The target is a bacterial molybdopterin dinucleotide-binding domain-containing protein.

Target sequence: MTISDLRPGLMVSQYIATRSGDAERGPLIRVHPSEARKRLVEDGELVWVYTPRRHELAVLVVDDSVSPGTVVARDIAGVAPTEIIRVVKHDFDAGRSTKNLG

Starting nanobody, numbered sequentially along its chain: QVQLVESGGGLVQAGGSLRLSCAASGSSKIAYAMGWYRQAPGKQRDFLAVIFKNGNTDYADSVKGRFTISRDNAKNTAYLQMNSLKVEDTAVYYCAAFIRTGRIPVYWGQGTQVTVSS

The predicted pose of the binder on its target:
Amino acid sequence: MTISDLRPGLMVSQYIATRSGDAERGPLIRVHPSEARKRLVEDGELVWVYTPRRHELAVLVVDDSVSPGTVVARDIAGVAPTEIIRVVKHDFDAGRSTKNLG
Amino acid sequence: QVQLVESGGGLVQAGGSLRLSCAASGSSKIAYAMGWYRQAPGKQRDFLAVIFKNGNTDYADSVKGRFTISRDNAKNTAYLQMNSLKVEDTAVYYCAAFIRTGRIPVYWGQGTQVTVSS
């Protein structure tokens, strides 16, 4: 979304590099619910994470304990504490079908 | 438990080609997306390519035009065709699969070595 591309970046407050054998691994970010809401992203949805040099797909998880304006990143290349990243909703087919009209 | 197994790595001369495979087992769910990454010694893992369940793809600029990602949804398998290989492509190549099983939304493979010699 073009408007969401203009949102302020998020400062990386913590980076987690998982090791072989860890139960949970792979590219993921944790953000405050308000930051997800600003970007029109729901808990567990896929997002693009942009650094100045590259981008990649990650799962966004909502976490009240993460300060607004910041992000905790896991297993994302080229991301380090204090860096600013941008997070953009990936919305090519609007996520899962919802039949909640019932 | 979902497990990812990469295969197809090996030694190849510069200018050559390799095709990597990544099979996700342990779940009947089709991955929302599958991606390829690589890690050279002393560096963090770099994103290369991703393919979504609907067939859409995206690539890192460094490999666009040389690498092609594809998938077989029925087998929950992703492939990476690597052409025009360069010495700087030498790395361990990792697969990730975005498959939601309980609270674990993404899984990571153990990696396969690709070595490009001049």
């Amino acid at each position: 979304m073009t408007i969401s591309d203009l949102r302020p970046g998020l400062m990386v407050s913590q980076y987690i590099a998982t090791r072989s054998g860890d139960a949970e691994r792979g590219p993921l970010i944790r953000v405050h619910p308000s930051e997800a809401r600003k970007r029109l992203v729901e808990d567990g949805e896929l997002v693009w994470v942009y650094t100045p040099r590259r981008h990649e797909l990650a799962v966004l998880v909502v976490d009240d304990s993460v300060s607004p304006g910041t992000v905790v990143a896991r297993d994302i290349a080229g991301v380090a504490p204090t860096e600013i990243i941008r997070v953009v909703k990936h919305d090519f087919d609007a996520g899962r079908s919802t039949k909640n009209l019932g | 438990q979902v497990q990812l197994v990469e295969s197809g790595g090996g030694l190849v001369q510069a200018g050559g080609s390799l095709r990597l495979s990544c099979a996700a087992s342990g779940s009947s769910k089709i991955a929302y997306a599958m991606g390829w990454y690589r890690q050279a010694p002393g560096k963090q893992r770099d994103f290369l390519a991703v393919i979504f369940k609907n067939g859409n793809t995206d690539y890192a600029d460094s490999v666009k035009g040389r690498f092609t990602i594809s998938r077989d949804n029925a087998k929950n398998t992703a492939y990476l065709q690597m052409n025009s290989l360069k010495v700087e492509d030498t790395a361990v190549y990792y697969c990730a699969a975005f498959i939601r099983t309980g609270r674990i939304p993404v899984y990571w493979g153990q990696g396969t070595q690709v070595t490009v010699s001049s």

All structures and binding outcomes here are computer predictions, not measurements.

## Round 1: Y59D

Is Y59D, in the nanobody's CDR2, likely to strengthen binding? No, it is predicted to be neutral. Y59 only grazes target H55, and aspartate makes no lasting contact, so there seems little to lose or gain. The starting design remains the template, the best design so far, on which new mutations are made.

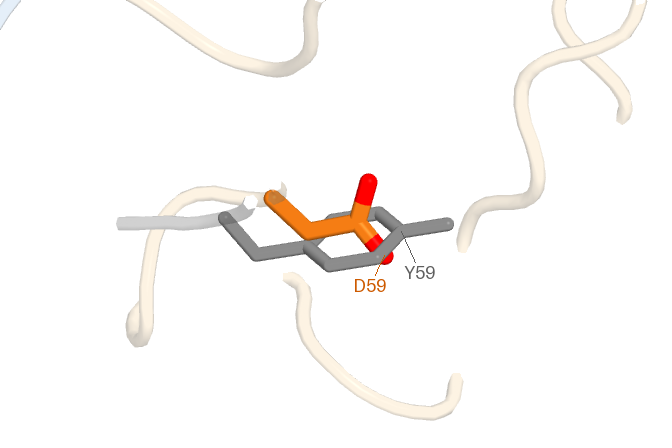
Y59D, with the old side chain gray and the new one orange; target residues, blue in close-ups, are too distant to be drawn here. Here and below, any dashes link polar atoms that lie close in one sampled model; the text counts only contacts that most of the models share.

## Round 2: F52Y/D58N

How does predicted affinity change with the CDR2 pair F52Y/D58N? It falls, and neither mutation is kept. In the template, F52 nestles against target W48, L57, H90 and F92, while D58 rests on target W48 and hydrogen-bonds to H55. The variant, with a hydroxyl added and a charge removed, has no reliable modelled pose. Either mutation could be responsible.

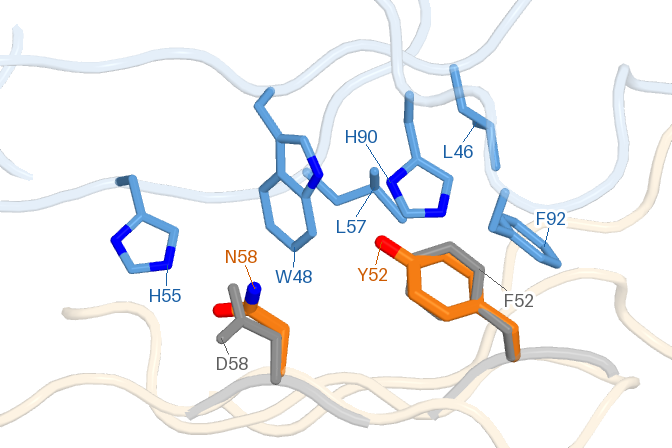
F52Y/D58N laid onto the template's pose, beside target W48, H55, L57, H90 and F92.

## Round 3: D58T

Before D58T goes on an order sheet, is it expected to hurt binding? Yes, predicted binding suffers, so the template stands. Threonine is uncharged and branches close to the backbone, a shape that may fit poorly where aspartate meets target W48 and H55. Without a dependable pose, that remains an inference.

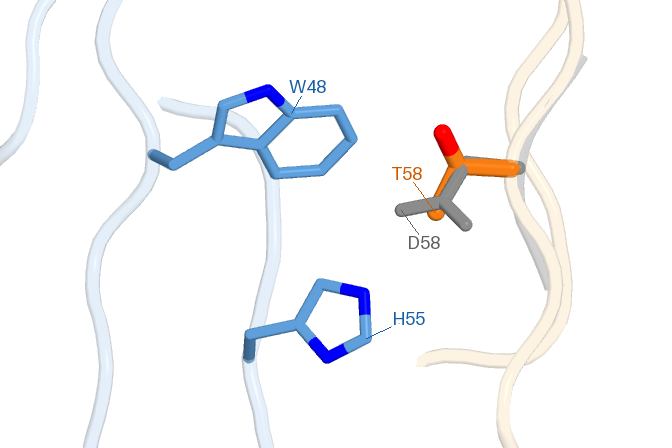
D58T laid onto the template's pose, next to target W48 and H55.

## Round 4: A33L/N54D/I104L

Is A33L/N54D/I104L likely to make the nanobody stickier? No, it is predicted to be far less sticky and is set aside. In the template, A33 in CDR1 brushes target L57, N54 in CDR2 lies against target F92, and I104 in CDR3 meets target E24. The variant cannot be placed with confidence, and this round cannot divide the blame among the loops.

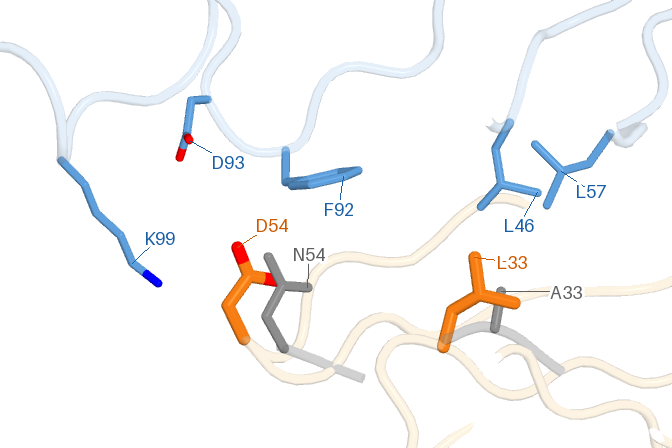
N54D and A33L, with target L46, L57, F92, D93 and K99.

## Round 5: V50Y/F98V

Would one anticipate that V50Y/F98V binds less well than the template? Yes, much weaker binding is predicted, and both mutations are dropped. F98 in CDR3 covers a hydrophobic patch formed by target P27, L46, L57 and V59, while V50 in CDR2 skims target W48 and L57. Valine may leave that patch underfilled, or tyrosine may crowd its neighbors, but no trustworthy pose emerges to settle the matter.

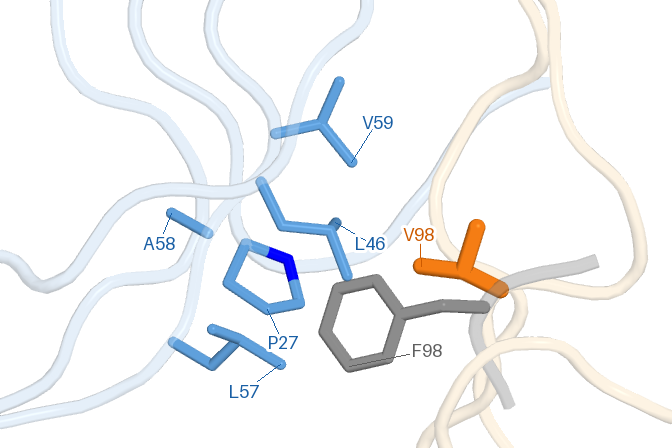
F98V laid onto the template's pose, among target P27, L46, L57, A58 and V59.

## Round 6: N54D

Is N54D alone likely to strengthen binding? No, it is predicted to weaken it, so N54 stays. Aspartate is about the size of asparagine, suggesting that negative charge, or the loss of a hydrogen-bond donor, is unwelcome beside target F92. The variant's pose is too uncertain to confirm either.

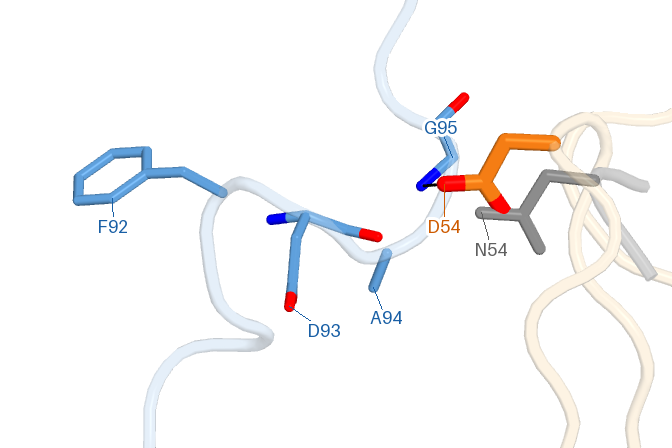
N54D near target F92, D93, A94 and G95.

## Round 7: V50I/F52Y/R100Y

What happens to predicted affinity with V50I/F52Y/R100Y? It falls steeply, leaving the template unchanged. Both CDR2 mutations add bulk near target W48 and L57, whereas R100 in CDR3 has no steady partner to lose. Crowding is plausible, but with no settled pose and several changes at once, the cause is unresolved.

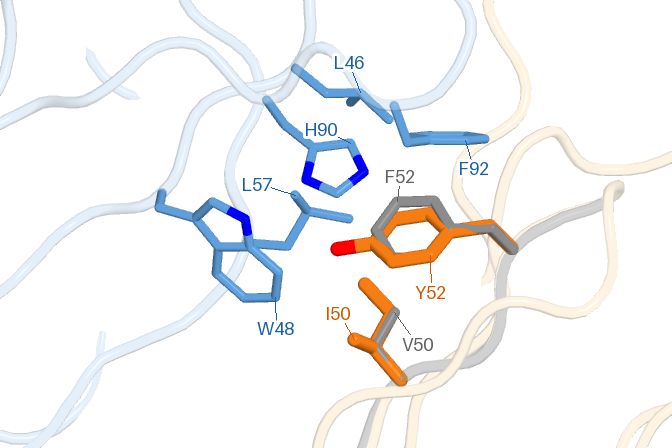
F52Y and V50I laid onto the template's pose, with target L46, W48, L57, H90 and F92.

## Round 8: T101Y/I104M

Would ordering the CDR3 pair T101Y/I104M mean giving up some binding? No, it is predicted to help, and this variant becomes the template. Position 101 makes no steady contact before or after. I104 lies against the acidic target E24, but M104 reaches target L46 and V59, a more natural setting for a flexible, nonpolar side chain. Nanobody R103 also gains a salt bridge to target D43 and contact with G44. The contacts point toward methionine, although neither mutation is tested alone.

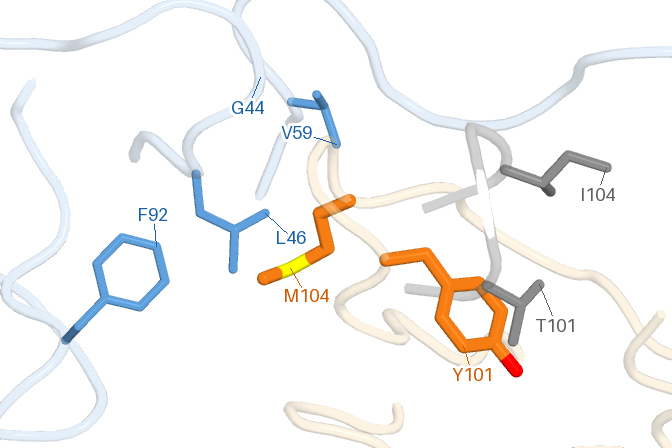
I104M and T101Y, with the old nanobody laid onto the new pose, near target G44, L46, V59 and F92.

## Round 9: D58L

Is D58L likely to make the nanobody cling more tightly? No, its predicted hold is far weaker, and the mutation is discarded. Leucine cannot reproduce aspartate's hydrogen bond to target H55, and it needs more room beside W48. No convincing pose is found, but together with D58T, the result suggests that this spot accommodates nonpolar bulk poorly.

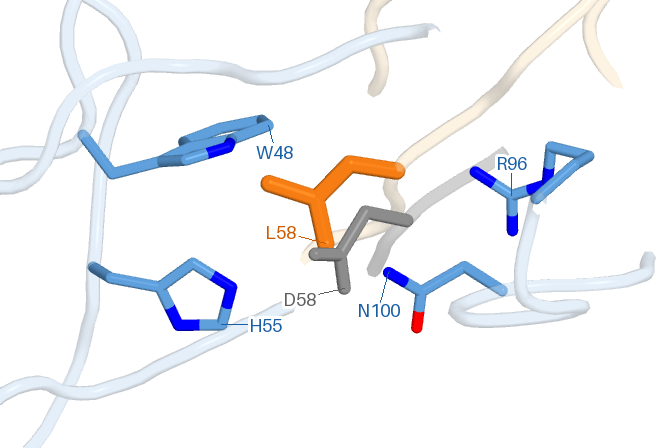
D58L with target W48, H55, R96 and N100.

## Round 10: F52Y

Should one expect F52Y by itself to bind less well than the template? Yes, far weaker binding is expected, so F52 is retained. Its ring sits against target W48, L57 and H90, and one added hydroxyl is enough to leave the pose uncertain. The site may lack the space or the hydrogen-bond partner that a buried hydroxyl needs. This mutation could therefore have contributed to the losses in rounds 2 and 7.

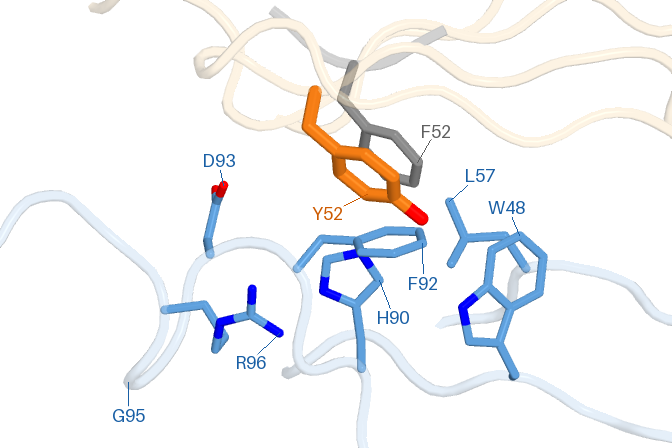
F52Y among target residues including W48, L57, H90 and F92.

## Round 11: K29F/M104I/V106I

Is K29F/M104I/V106I likely to strengthen binding? No, it is predicted to weaken it greatly, and the template stays. K29 in CDR1 has no stable contact, while in CDR3, M104 touches target L46 and V59, and V106 touches target G26. Restoring isoleucine at 104 may forfeit methionine's hydrophobic contacts, but the variant has no reliable pose and the other mutations may also matter.

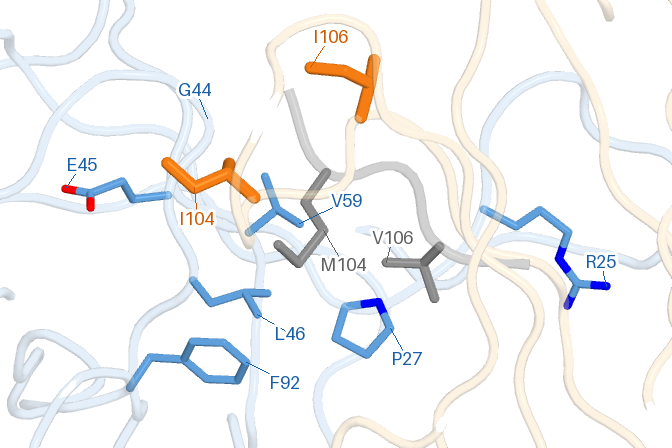
M104I and V106I, with target residues including R25, P27, L46 and V59.

## Round 12: V106L

Which way does predicted affinity move with V106L? It falls, so valine stays. The longer leucine keeps the contact with target G26 and extends to P27. Nanobody W108 also gains contact with that proline, while nanobody F98 loses it. One reading is that the new contacts disturb a more valuable fit between F98 and its hydrophobic patch.

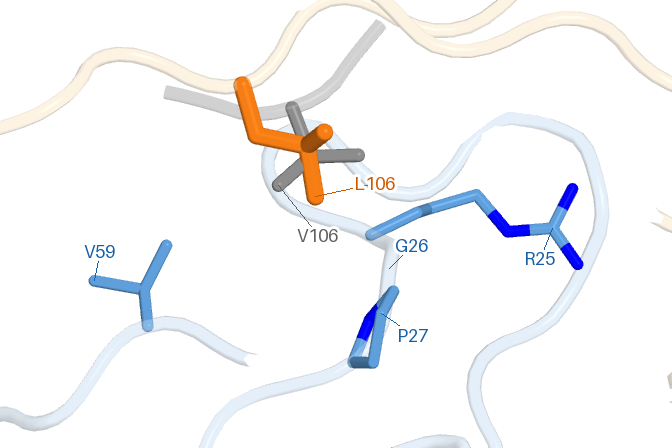
V106L beside target R25, G26, P27 and V59.

## Round 13: P105H

Before ordering P105H, should one expect it to hurt binding? No, it helps in the prediction and joins the template. Neither residue at this CDR3 position holds a steady contact in this comparison. Elsewhere, nanobody F47 gains contact with target H55 and nanobody V106 with target V59, while nanobody Q44 loses target A77. Removing proline's backbone constraint may let the loop settle differently, but the contacts give no direct explanation.

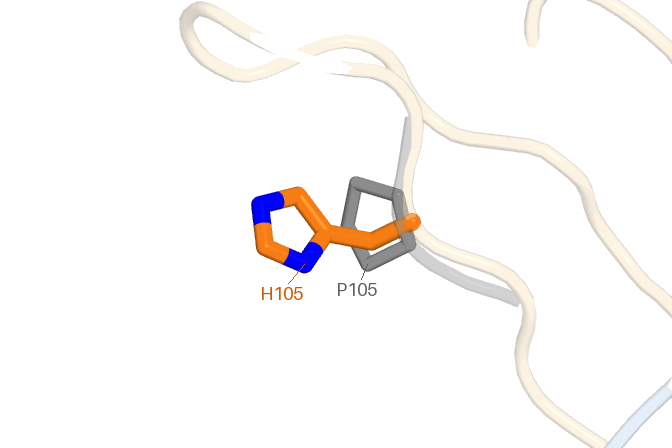
P105H, with no target residue near enough to be drawn.

## Round 14: Y32R/D58G/Y59Q

Is Y32R/D58G/Y59Q likely to make the nanobody stickier? Yes, it is predicted to be stickier, and all three mutations enter the template. In CDR1, Y32 lies against target L46 and F92, whereas the positively charged R32 forms a salt bridge with target E45. G58 gives up aspartate's hydrogen bond to target H55 and only grazes W48, but Q59 now bonds to H55 through its own backbone.

Nanobody N54 and R100 gain hydrogen bonds to the target backbone at F92 and G44, respectively, and nanobody Q44 regains target A77. In exchange, R103 lets go of target D43 and G44, and M104 loses a backbone hydrogen bond to target G44. This round alone cannot credit any single mutation.

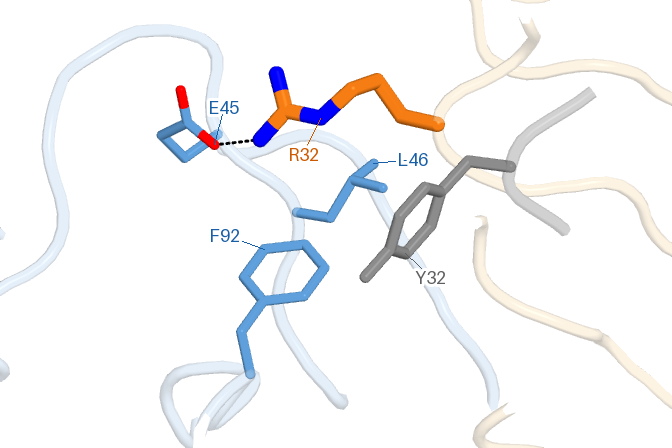
Y32R with target E45, L46 and F92.

## Round 15: A31P/R32Y/Q59Y

Would one anticipate poorer binding from A31P/R32Y/Q59Y? Yes, weaker binding is predicted, and the template is kept. Position 31 in CDR1 has no steady contact either way, and Y59 preserves the backbone hydrogen bond to target H55. Y32 trades the salt bridge with target E45 for contact with L46 and H90.

R103 and M104 recover their earlier contacts, but F98 loses target P27 and V59, and R100 loses its bond to target G44. The missing salt bridge is a plausible cause, although proline could also be reshaping CDR1.

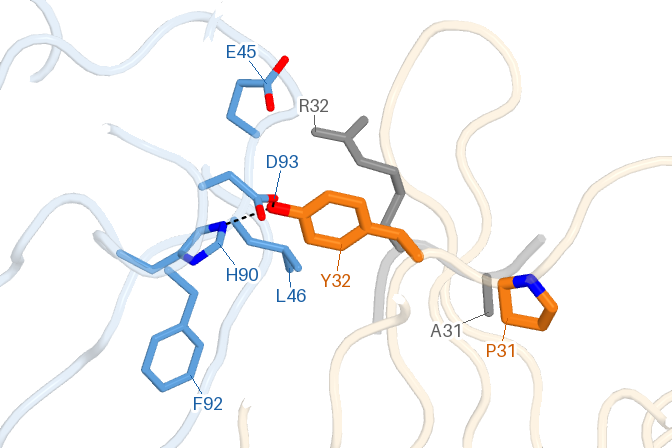
R32Y and A31P near target E45, L46, H90, F92 and D93.

## Round 16: G58D

Is G58D likely to strengthen binding? No, it is predicted to weaken it, so glycine stays. Aspartate again rests on target W48 and hydrogen-bonds to H55, but the pose shifts. Nanobody F98, R103 and M104 gain contacts with target A58, D43 and G44, respectively. Meanwhile, R32 loses its salt bridge to target E45, Q44 its contact with target A77, and N54 its bond to target F92. On this template, glycine appears to allow a placement worth more than aspartate's local hydrogen bond.

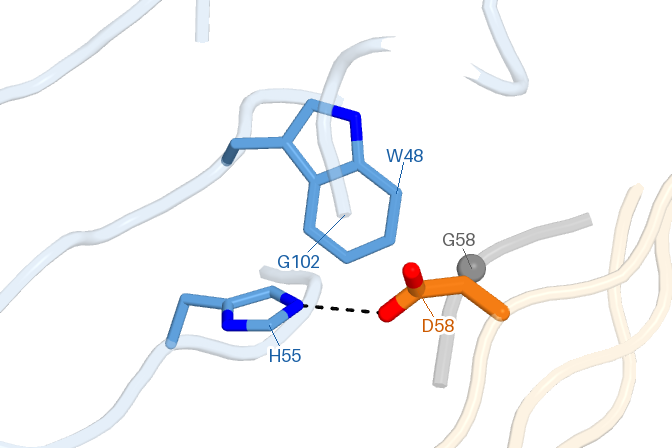
G58D beside target W48, H55 and G102.

## The resulting design

The best design is that of round 14, carrying Y32R/D58G/Y59Q/T101Y/I104M/P105H. Its interface is modelled with confidence, and its predicted binding is far better than the starting nanobody's.

Final sequence: QVQLVESGGGLVQAGGSLRLSCAASGSSKIARAMGWYRQAPGKQRDFLAVIFKNGNTGQADSVKGRFTISRDNAKNTAYLQMNSLKVEDTAVYYCAAFIRYGRMHVYWGQGTQVTVSS

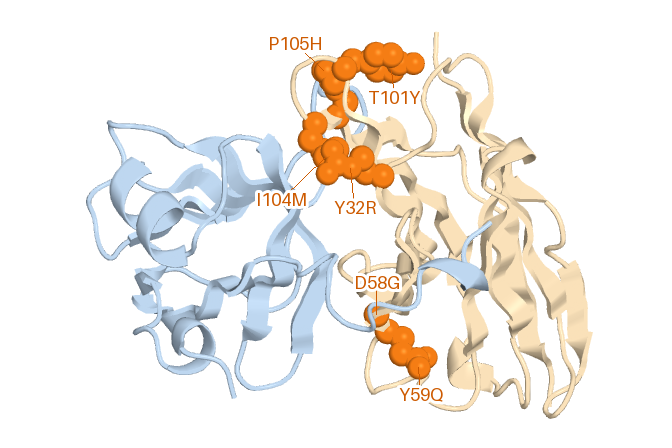
The whole final complex, with the target pale blue, the nanobody pale orange and the side chains that differ from the start as orange spheres.

What does this target want from a binder? The predictions favor a closely fitted hydrophobic center: phenylalanine at 52 against target W48, L57, H90 and F92, phenylalanine at 98 over target P27, L46, L57 and V59, and methionine at 104 on target L46 and V59. Of these, only position 52 is tested alone.

Around that center, the favored design pairs arginines with acidic residues, R32 and R100 with target E45 and R103 with target E24. It keeps a neutral asparagine at 54 and a glycine at 58, beside the backbone bond from 59 to target H55, and has histidine in place of proline at 105. The unmutated framework also takes part: D46 forms a salt bridge with target R54, F47 lies on target H55 and E56, and Q44 and W108 add hydrogen bonds.

The predictions argue against tyrosine at 52, aspartate at 54, threonine or leucine at 58, and leucine at 106. They also favor judging a mutation by the whole interface, since a contact gained locally can come with losses elsewhere.